A nanobody against a CENP-V/GFA domain protein

The starting design is a nanobody that rests all three CDRs, and a little framework, against the strands and loops of a CENP-V/GFA domain-containing protein from Leotiomycetes. The structures and binding effects described here all come from computation, not experiment.

Target: MSTTTLVASEIIYGSCNCGRIVVSLPRSSLPSSVTICHCSNCRKSSGSLFAVNIATSMESINIEGAAKFHVDIAASGNSVKQYFCGACGSAIMNVVAIHPEQCILKGGLFVTSGVRLPAPGREQFWRNAEHWERPFPGVTPID

Starting nanobody: EVQLVESGGGLVQAGGSLRLSCVASGIDLDRGPRAWYRQPPGNERDWVATIAIKRTDYADSVKGRFTVSRDNAKNTLYLQMNSLEPEDTATYYCWDYHNGIWGQGTLVTVSS

A model of the two together, with the target as the first chain:
């Protein structure tokens, strides 16, 4: 009786908690690393003390369902659309207005996907971390 | 209690067709992605097909021969398998991508 290793699919699927929003993309479209972000916007919108951000091209993803969005001003001063599920509140992605060809998917979408996300390659806004947090292995955090 | 029960497996000659069913209880299949996997004898589970709300995707080995669908009124996921080959012999599992739940599997044997 096997408690077997899942064999990864060529297409990665993620969803909000209630399943009304489904995001998909080719496995080859995943970046080589994820970004850990401790900015106040990411901390508040993720419901955690950091976000796991997956940067990819808007062309690579497919979204089914009608996500809502909120327009906010990021710490950089740039306008950002923060997409979320209006029914369950799950964060979906951010799109920064000055780079509309790119999107920042939220790592929580993929927790049941059977896919291991890439390790962090960048950790930013570290000055906002709680004193008991430690930076992720293999990266030097940036304030 | 959440359960997924697969059925419709059996012995079929090469070139034949089968339709597998996966009936869900305790959850609604009308949301989130759902998938079929298969485990050939002595091998790991391989992805076969996924259906999201409208989008469908298939492993290269089954494209054009297999079709995934769902019937929300019956809370049932289907896999239509045509032009079956001996290499399709496996235990077929449905998987609830959102909740991380597996069914018990249904065996398909394709004879030459």
């Amino acid at each position: 009786m096997s408690t077997t290793t899942l064999v990864a699919s060529e297409i990665i699927y993620g969803s909000c908690n209630c399943g009304r929003i489904v995001v998909s993309l080719p496995r080859s479209s995943l970046p080589s690393s994820v970004t850990i972000c401790h900015c106040s916007n990411c901390r508040k919108s993720s419901g955690s003390l950091f976000a796991v951000n997956i940067a990819t091209s808007m062309e690579s993803i497919n979204i089914e369902g009608a996500a809502k969005f909120h327009v906010d001003i990021a710490a950089s001063g740039n306008s950002v659309k923060q997409y979320f599920c209006g029914a369950c509140g799950s964060a979906i992605m951010n799109v920064v207005a000055i780079h509309p060809e790119q999107c920042i998917l939220k790592g929580g979408l993929f927790v049941t996907s059977g896919v291991r996300l890439p390790a962090p390659g960048r950790e930013q806004f570290w000055r906002n971390a709680e004193h008991w947090e430690r930076p992720f292995p293999g990266v030097t955090p940036i304030d | 209690e959440v359960q997924l029960v697969e059925s419709g497996g059996g012995l079929v000659q090469a070139g034949g067709s089968l339709r597998l069913s996966c009936v869900a209880s305790g959850i609604d299949l009308d949301r989130g992605p759902r998938a079929w996997y298969r485990q050939p004898p002595g091998n790991e589970r391989d992805w076969v097909a996924t259906i999201a709300i409208k989008r469908t995707d298939y492993a290269d080995s089954v494209k054009g021969r297999f079709t995934v669908s769902r019937d929300n009124a019956k809370n049932t996921l289907y896999l239509q398998m045509n032009s079956l080959e001996p290499e399709d012999t496996a235990t077929y599992y449905c998987w609830d991508y959102h909740n991380g739940i597996w069914g018990q599997g249904t065996l398909v044997t394709v004879s030459s």

Numbering runs sequentially along each chain, with no antibody scheme. The nanobody's Pro33, Thr50, Ala52 and Tyr97 gather around the target's Tyr13, to which Asp57 makes a hydrogen bond. The CDR2 backbone at residues 53 to 55 bonds to the target's Glu64, while CDR1 and CDR3 meet its Cys16 to Arg20 loop. Mutations are always in the nanobody. Each variant is built on and compared with the template, the best design so far.

D57F/H98Q is a poorer predicted binder than the start. Phe57 lies against the target's Tyr13 but cannot hydrogen-bond to it. In CDR3, Gln98 keeps the histidine's bonds to the target's Ser15, Cys16 and Asn17, yet loses its packing against Asn17 and Cys18 and its backbone bond to Thr112. The nanobody's Gly32 also lets go of the target's Gly19, so several losses could contribute.

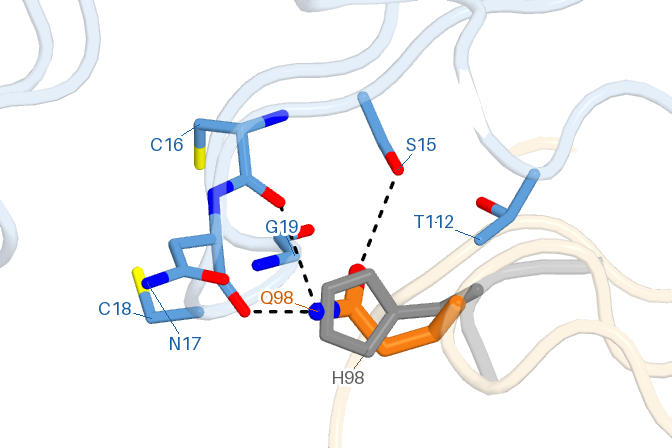
H98Q beside the target's Ser15 to Gly19 and Thr112, with the old side chain gray, the new one orange and target residues blue. Here and below, any dashes link polar atoms that lie close in one sampled model; a bond that most other predictions lack is treated as absent in the text.

A52V/I53Y is computed to be strongly unfavorable, and no reliable binding mode emerges. In the template, these CDR2 residues share the target's Val22, with Ala52 also against Tyr13 and Ile53 against Glu64. Enlarging both may overfill a snug spot.

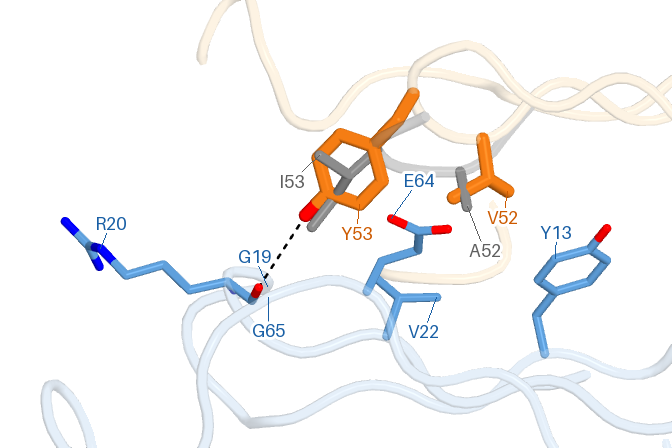
A52V/I53Y with the target's Tyr13, Val22 and Glu64.

G32L/Y58W gives a poorer predicted binder. Leu32 in CDR1 touches the target's Gly19, but the backbone-to-backbone hydrogen bond that glycine made there is gone, and neighboring contacts with the target's Tyr13, Arg20 and Val22 thin out. Position 58 makes no lasting contact either way. A side chain at 32 plausibly hinders the close approach of the two backbones.

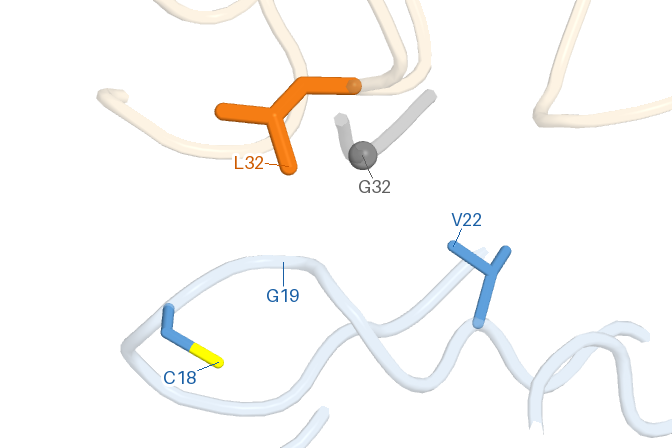
G32L next to the target's Cys18, Gly19 and Val22.

With G32R/I53L/D57S, predicted binding is much poorer, and the nanobody cannot be placed with confidence. The mutations alter the residues that meet the target's Gly19, Val22 and Tyr13 all at once, so their effects cannot be separated.

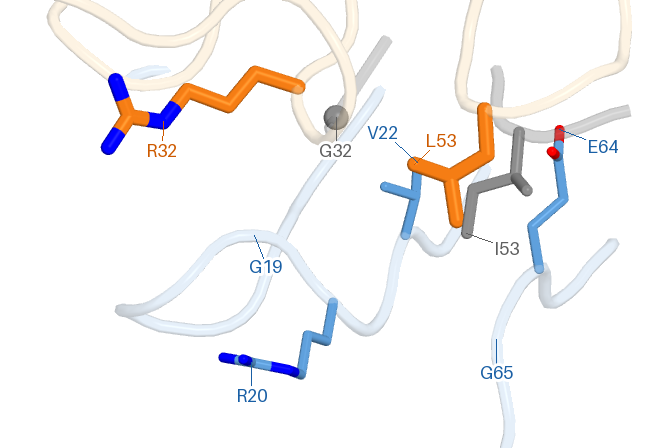
G32R/I53L near the target's Gly19, Arg20, Val22 and Glu64.

G32K/K54D is computed to be highly unfavorable, leaving the complex ill-defined. Lys32 puts a long, positive side chain where glycine bonded to the target's Gly19, next to Arg20. Asp54 brings a negative charge to a stretch of CDR2 that holds the target's Glu64. Either could be costly.

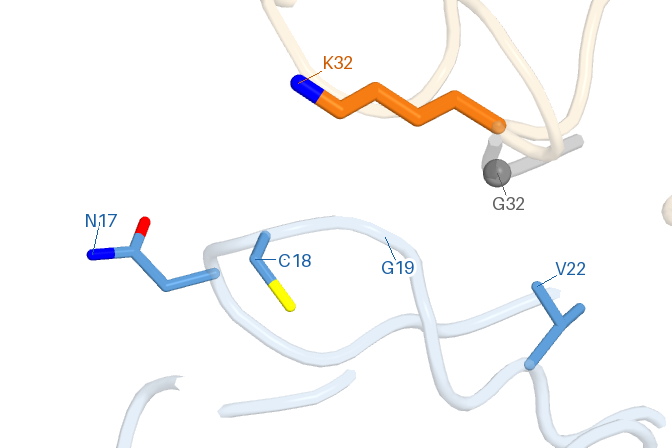
G32K with the target's Asn17, Cys18, Gly19 and Val22.

G32K/D57H is a far poorer predicted binder, again without a dependable model. Besides filling the space at Gly32, it swaps the carboxylate that bonded to the target's Tyr13 for a bulkier ring. The recurring change at 32 is suspect, though it is never tested alone.

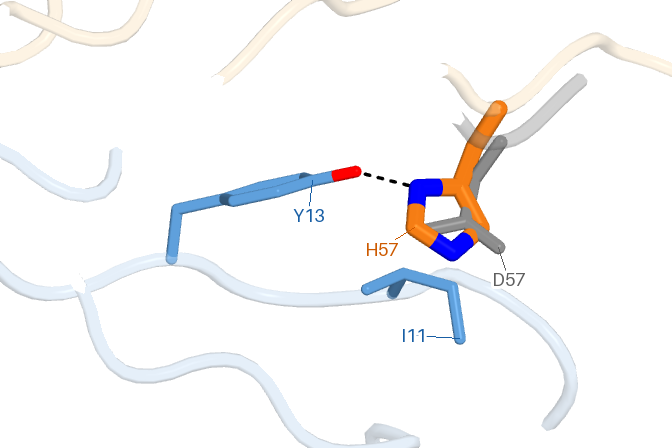
D57H beside the target's Ile11 and Tyr13.

L29I/H98L is computed to be favorable and becomes the template. Leu98 gives up the histidine's hydrogen bonds and instead nestles against the target's Cys18 and Gly19. Position 29 stays off the interface, though it could influence the shape of CDR1. The nanobody's framework Arg45 gains a backbone bond to the target's Val7, and Asp57 settles against Tyr13. A nonpolar side chain may suit this loop because it costs less to strip of water.

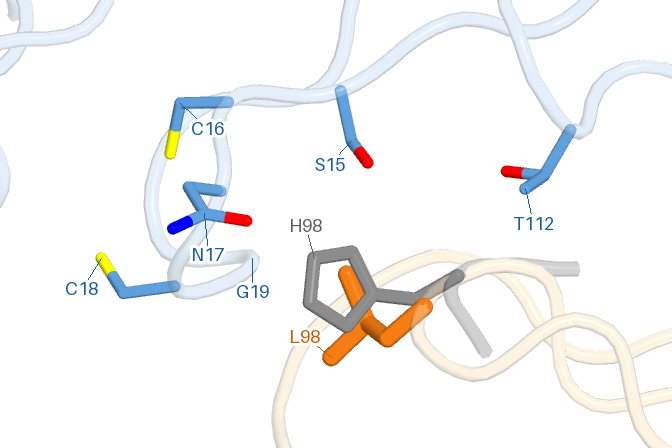
H98L against the target's Ser15 to Gly19 and Thr112.

K54D/L98Y yields a much poorer predicted binder. Asp54 retains the backbone bond to the target's Glu64 but sets two negative charges close together. Tyr98 only grazes the target loop that leucine fitted against, and Asp57 loses its packing with the target's Tyr13. Repulsion and a looser fit probably both matter.

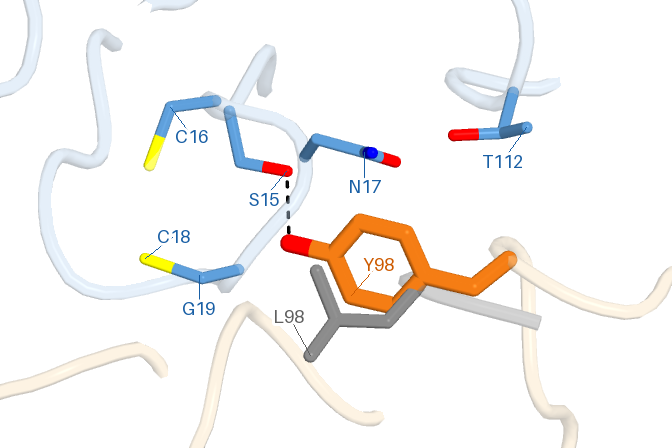
L98Y near the target's Ser15 to Gly19 and Thr112.

I53L/Y97S is a better predicted binder, and both mutations join the template. Leu53 makes the same contacts as isoleucine with the target's Val22 and Glu64. Ser97 in CDR3 sheds the ring's packing against the target's Tyr13 and Ser113 but keeps the backbone bond to Thr112, and Leu98 now bonds to that threonine too. A smaller residue may let CDR3 seat more closely, although the contacts do not fully explain the gain.

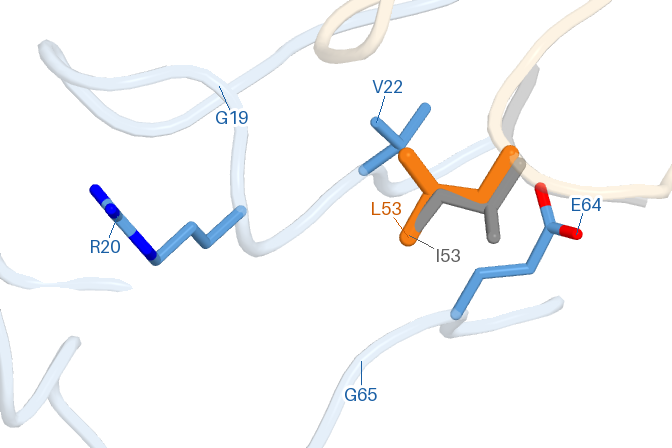
I53L with the target's Val22, Glu64 and nearby residues.

L98Y/G100D is computed to be unfavorable. Tyr98 touches the target's Asn17 and bonds to its backbone, at the expense of leucine's contacts with Cys18, Gly19 and Thr112. Asp100 makes no steady contact where glycine brushed the target's Met1 and Thr112. Once more, polar bonding at 98 seems an inadequate substitute for leucine's fit.

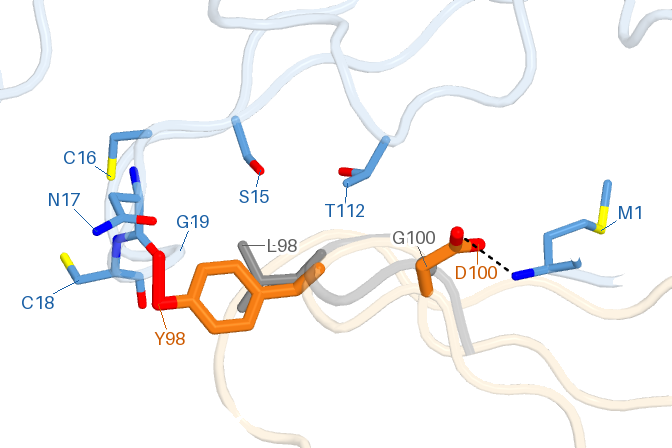
L98Y/G100D with the target's Met1, Ser15 to Gly19 and Thr112.

R31N/A52G/T56A makes a better predicted binder and is carried forward as the template. Arg31 in CDR1 lay close to the target's Arg20, positive against positive. Asn31 removes that pairing, stays against the target's Gly19 and adds a hydrogen bond to the Cys18 backbone. Gly52 largely withdraws from the target's Tyr13 and Val22, position 56 remains marginal, and framework Trp47 reaches the target's Ile11. The asparagine offers the clearest rationale, but the credit belongs to the set.

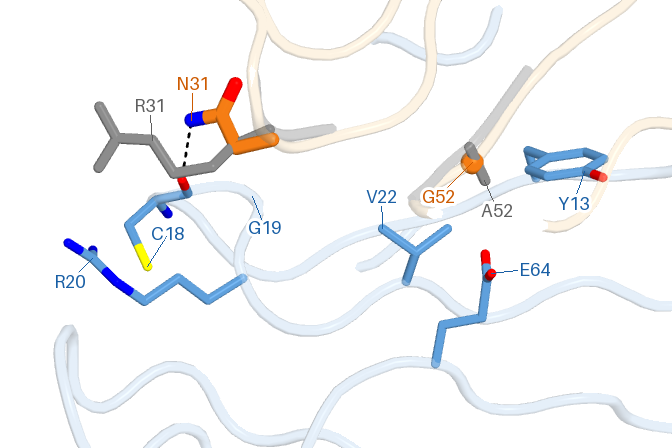
R31N/A52G among the target's Tyr13, Cys18, Gly19, Arg20, Val22 and Glu64.

D57E/N99R is computed to be very unfavorable, with no trustworthy placement. Asp57 now fits against the target's Ile11 and Tyr13 while bonding to the latter. Glutamate keeps the charge but may overreach, and Arg99 adds bulk and charge where asparagine just skimmed the target's Thr112.

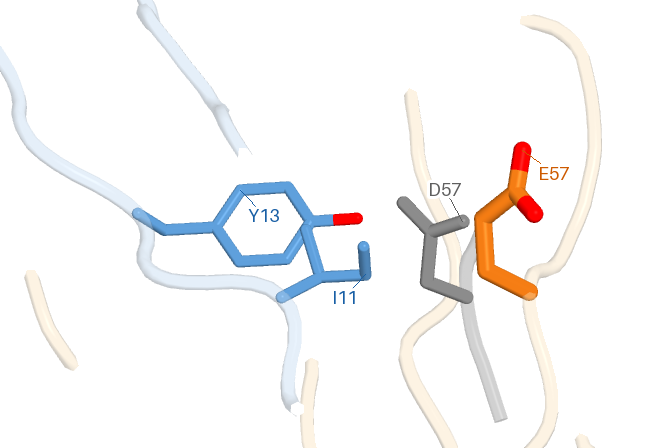
D57E alongside the target's Ile11 and Tyr13.

P33A/L98M is computed to be about neutral, and the template stays. Met98 reproduces leucine's contacts with the target's Gly19 and Thr112, consistent with a preference for a nonaromatic, hydrophobic side chain. Ala33 keeps the target's Tyr13 but no longer reaches Ser15 or Val22. New contacts between the nanobody's Glu44 and Arg45 and the target's Thr5 to Val7 may compensate.

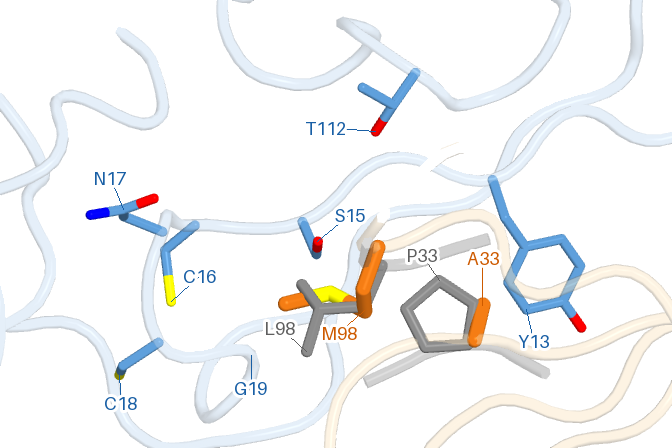
P33A/L98M with the target's Tyr13, Ser15 to Gly19 and Thr112.

For I51F/D57V, predicted binding is far poorer and the pose is uncertain. Valine has no side-chain group to bond with the target's Tyr13. Ile51 scarcely met that residue, so a phenylalanine there might act by disturbing CDR2 itself.

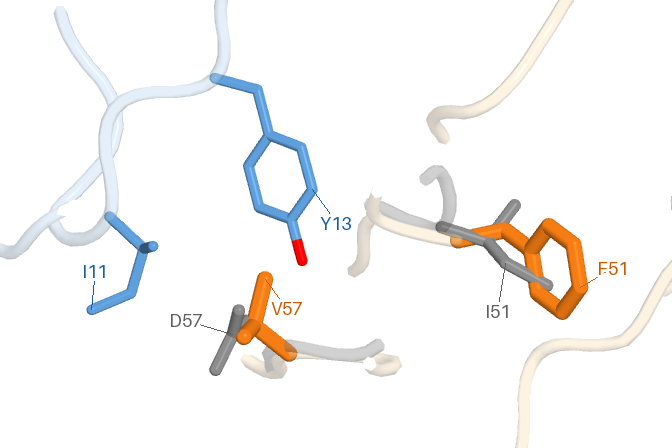
I51F/D57V by the target's Ile11 and Tyr13, with the variant laid onto the template's pose.

D57F/S97Y is a much poorer predicted binder, with no convincing complex. It removes the aspartate's bond to the target's Tyr13 and restores a ring at 97, where serine bonded through its backbone to the target's Thr112. Both residues appeared together in an earlier variant that kept its pose, so the changed surroundings probably matter.

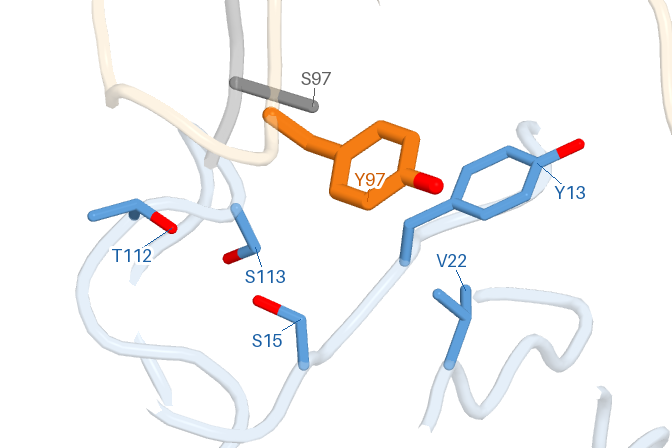
S97Y near the target's Tyr13, Ser15, Val22, Thr112 and Ser113.

T50L/R55M/D57L is computed to be strongly unfavorable, and the binding mode is unresolved. Thr50 and Asp57 both met the target's Tyr13, while Arg55 lay along its Asn62 and bonded through the backbone to Glu64. Making all three hydrophobic may ill suit a surface with so many polar groups.

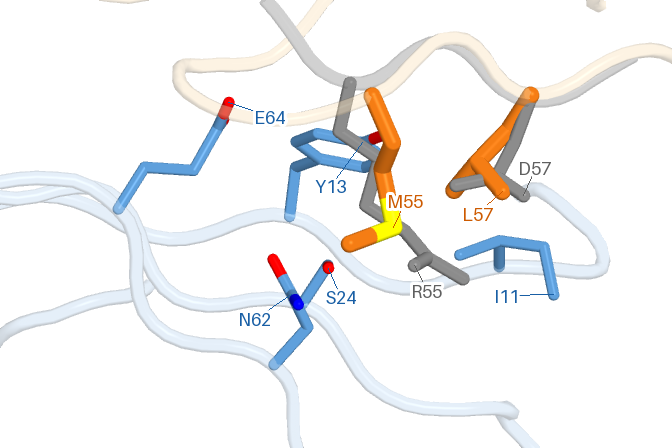
R55M/D57L with the target's Ile11, Tyr13, Ser24, Asn62 and Glu64, the variant laid onto the template's pose.

R55K/G100V gives a far poorer predicted binder, and the nanobody shifts on the target. Lys55 preserves the charge but loses arginine's contacts with the target's Asn62 and Glu64. Val100 finds no stable partner, and Leu98 loses its bond to the target's Thr112. Either arginine's shape or glycine's flexibility could be what is missed.

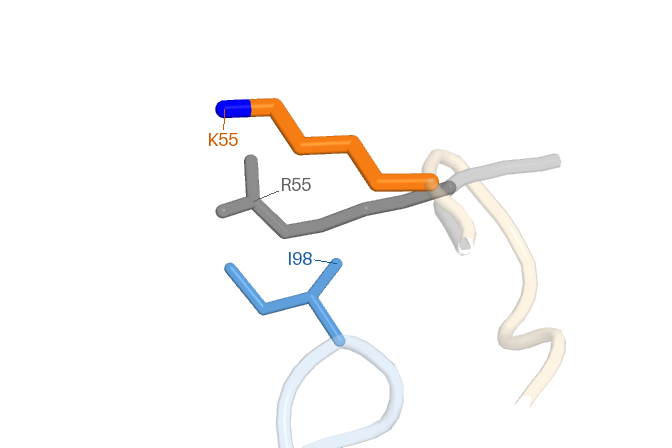
R55K with the target's Ile98, the old nanobody laid onto the new pose.

G52S/D57S is computed to be highly unfavorable. Ser52 touches the target's Tyr13 and adds a hydrogen bond to Glu64. Ser57 still bonds to Tyr13, but loses the aspartate's packing against it and Ile11, and the nanobody's Trp47 also leaves Ile11. The contacts hardly account for so large a drop, but they suggest that a hydrogen bond at 57 is not enough.

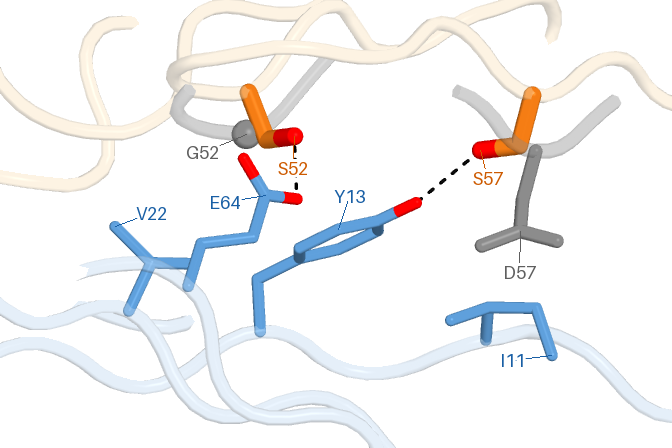
G52S/D57S with the target's Ile11, Tyr13, Val22 and Glu64.

The best design overall carries L29I/R31N/A52G/I53L/T56A/Y97S/H98L. It is a far better predicted binder than the start, with a confidently modelled interface.

Final nanobody: EVQLVESGGGLVQAGGSLRLSCVASGIDIDNGPRAWYRQPPGNERDWVATIGLKRADYADSVKGRFTVSRDNAKNTLYLQMNSLEPEDTATYYCWDSLNGIWGQGTLVTVSS

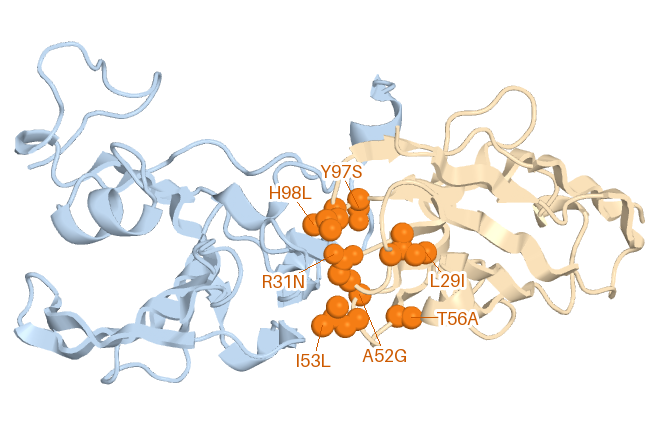
The final complex, with the target pale blue, the nanobody pale orange and the side chains that differ from the start as orange spheres.

The predictions favor a nanobody that holds this target through backbone hydrogen bonds and modestly sized side chains, bearing in mind that no mutation was tested alone. Around the target's Ile11 and Tyr13, they favor Asp57, supported by Thr50, Pro33 and Trp47; every variant replacing the aspartate fares worse. At the target's Val22, Asn62 and Glu64, they favor a tiny residue at 52, an aliphatic one at 53, and Lys54 and Arg55, with the backbone of 53 to 55 bonding to the glutamate. At the target's Cys18, Gly19 and Thr112, they favor a neutral, polar Asn31, glycine at 32, a small Ser97 and leucine or perhaps methionine at 98. They argue against bulk at 32 and 52, tyrosine at 98, replacing Gly100, and like charges facing the target's Arg20 or Glu64.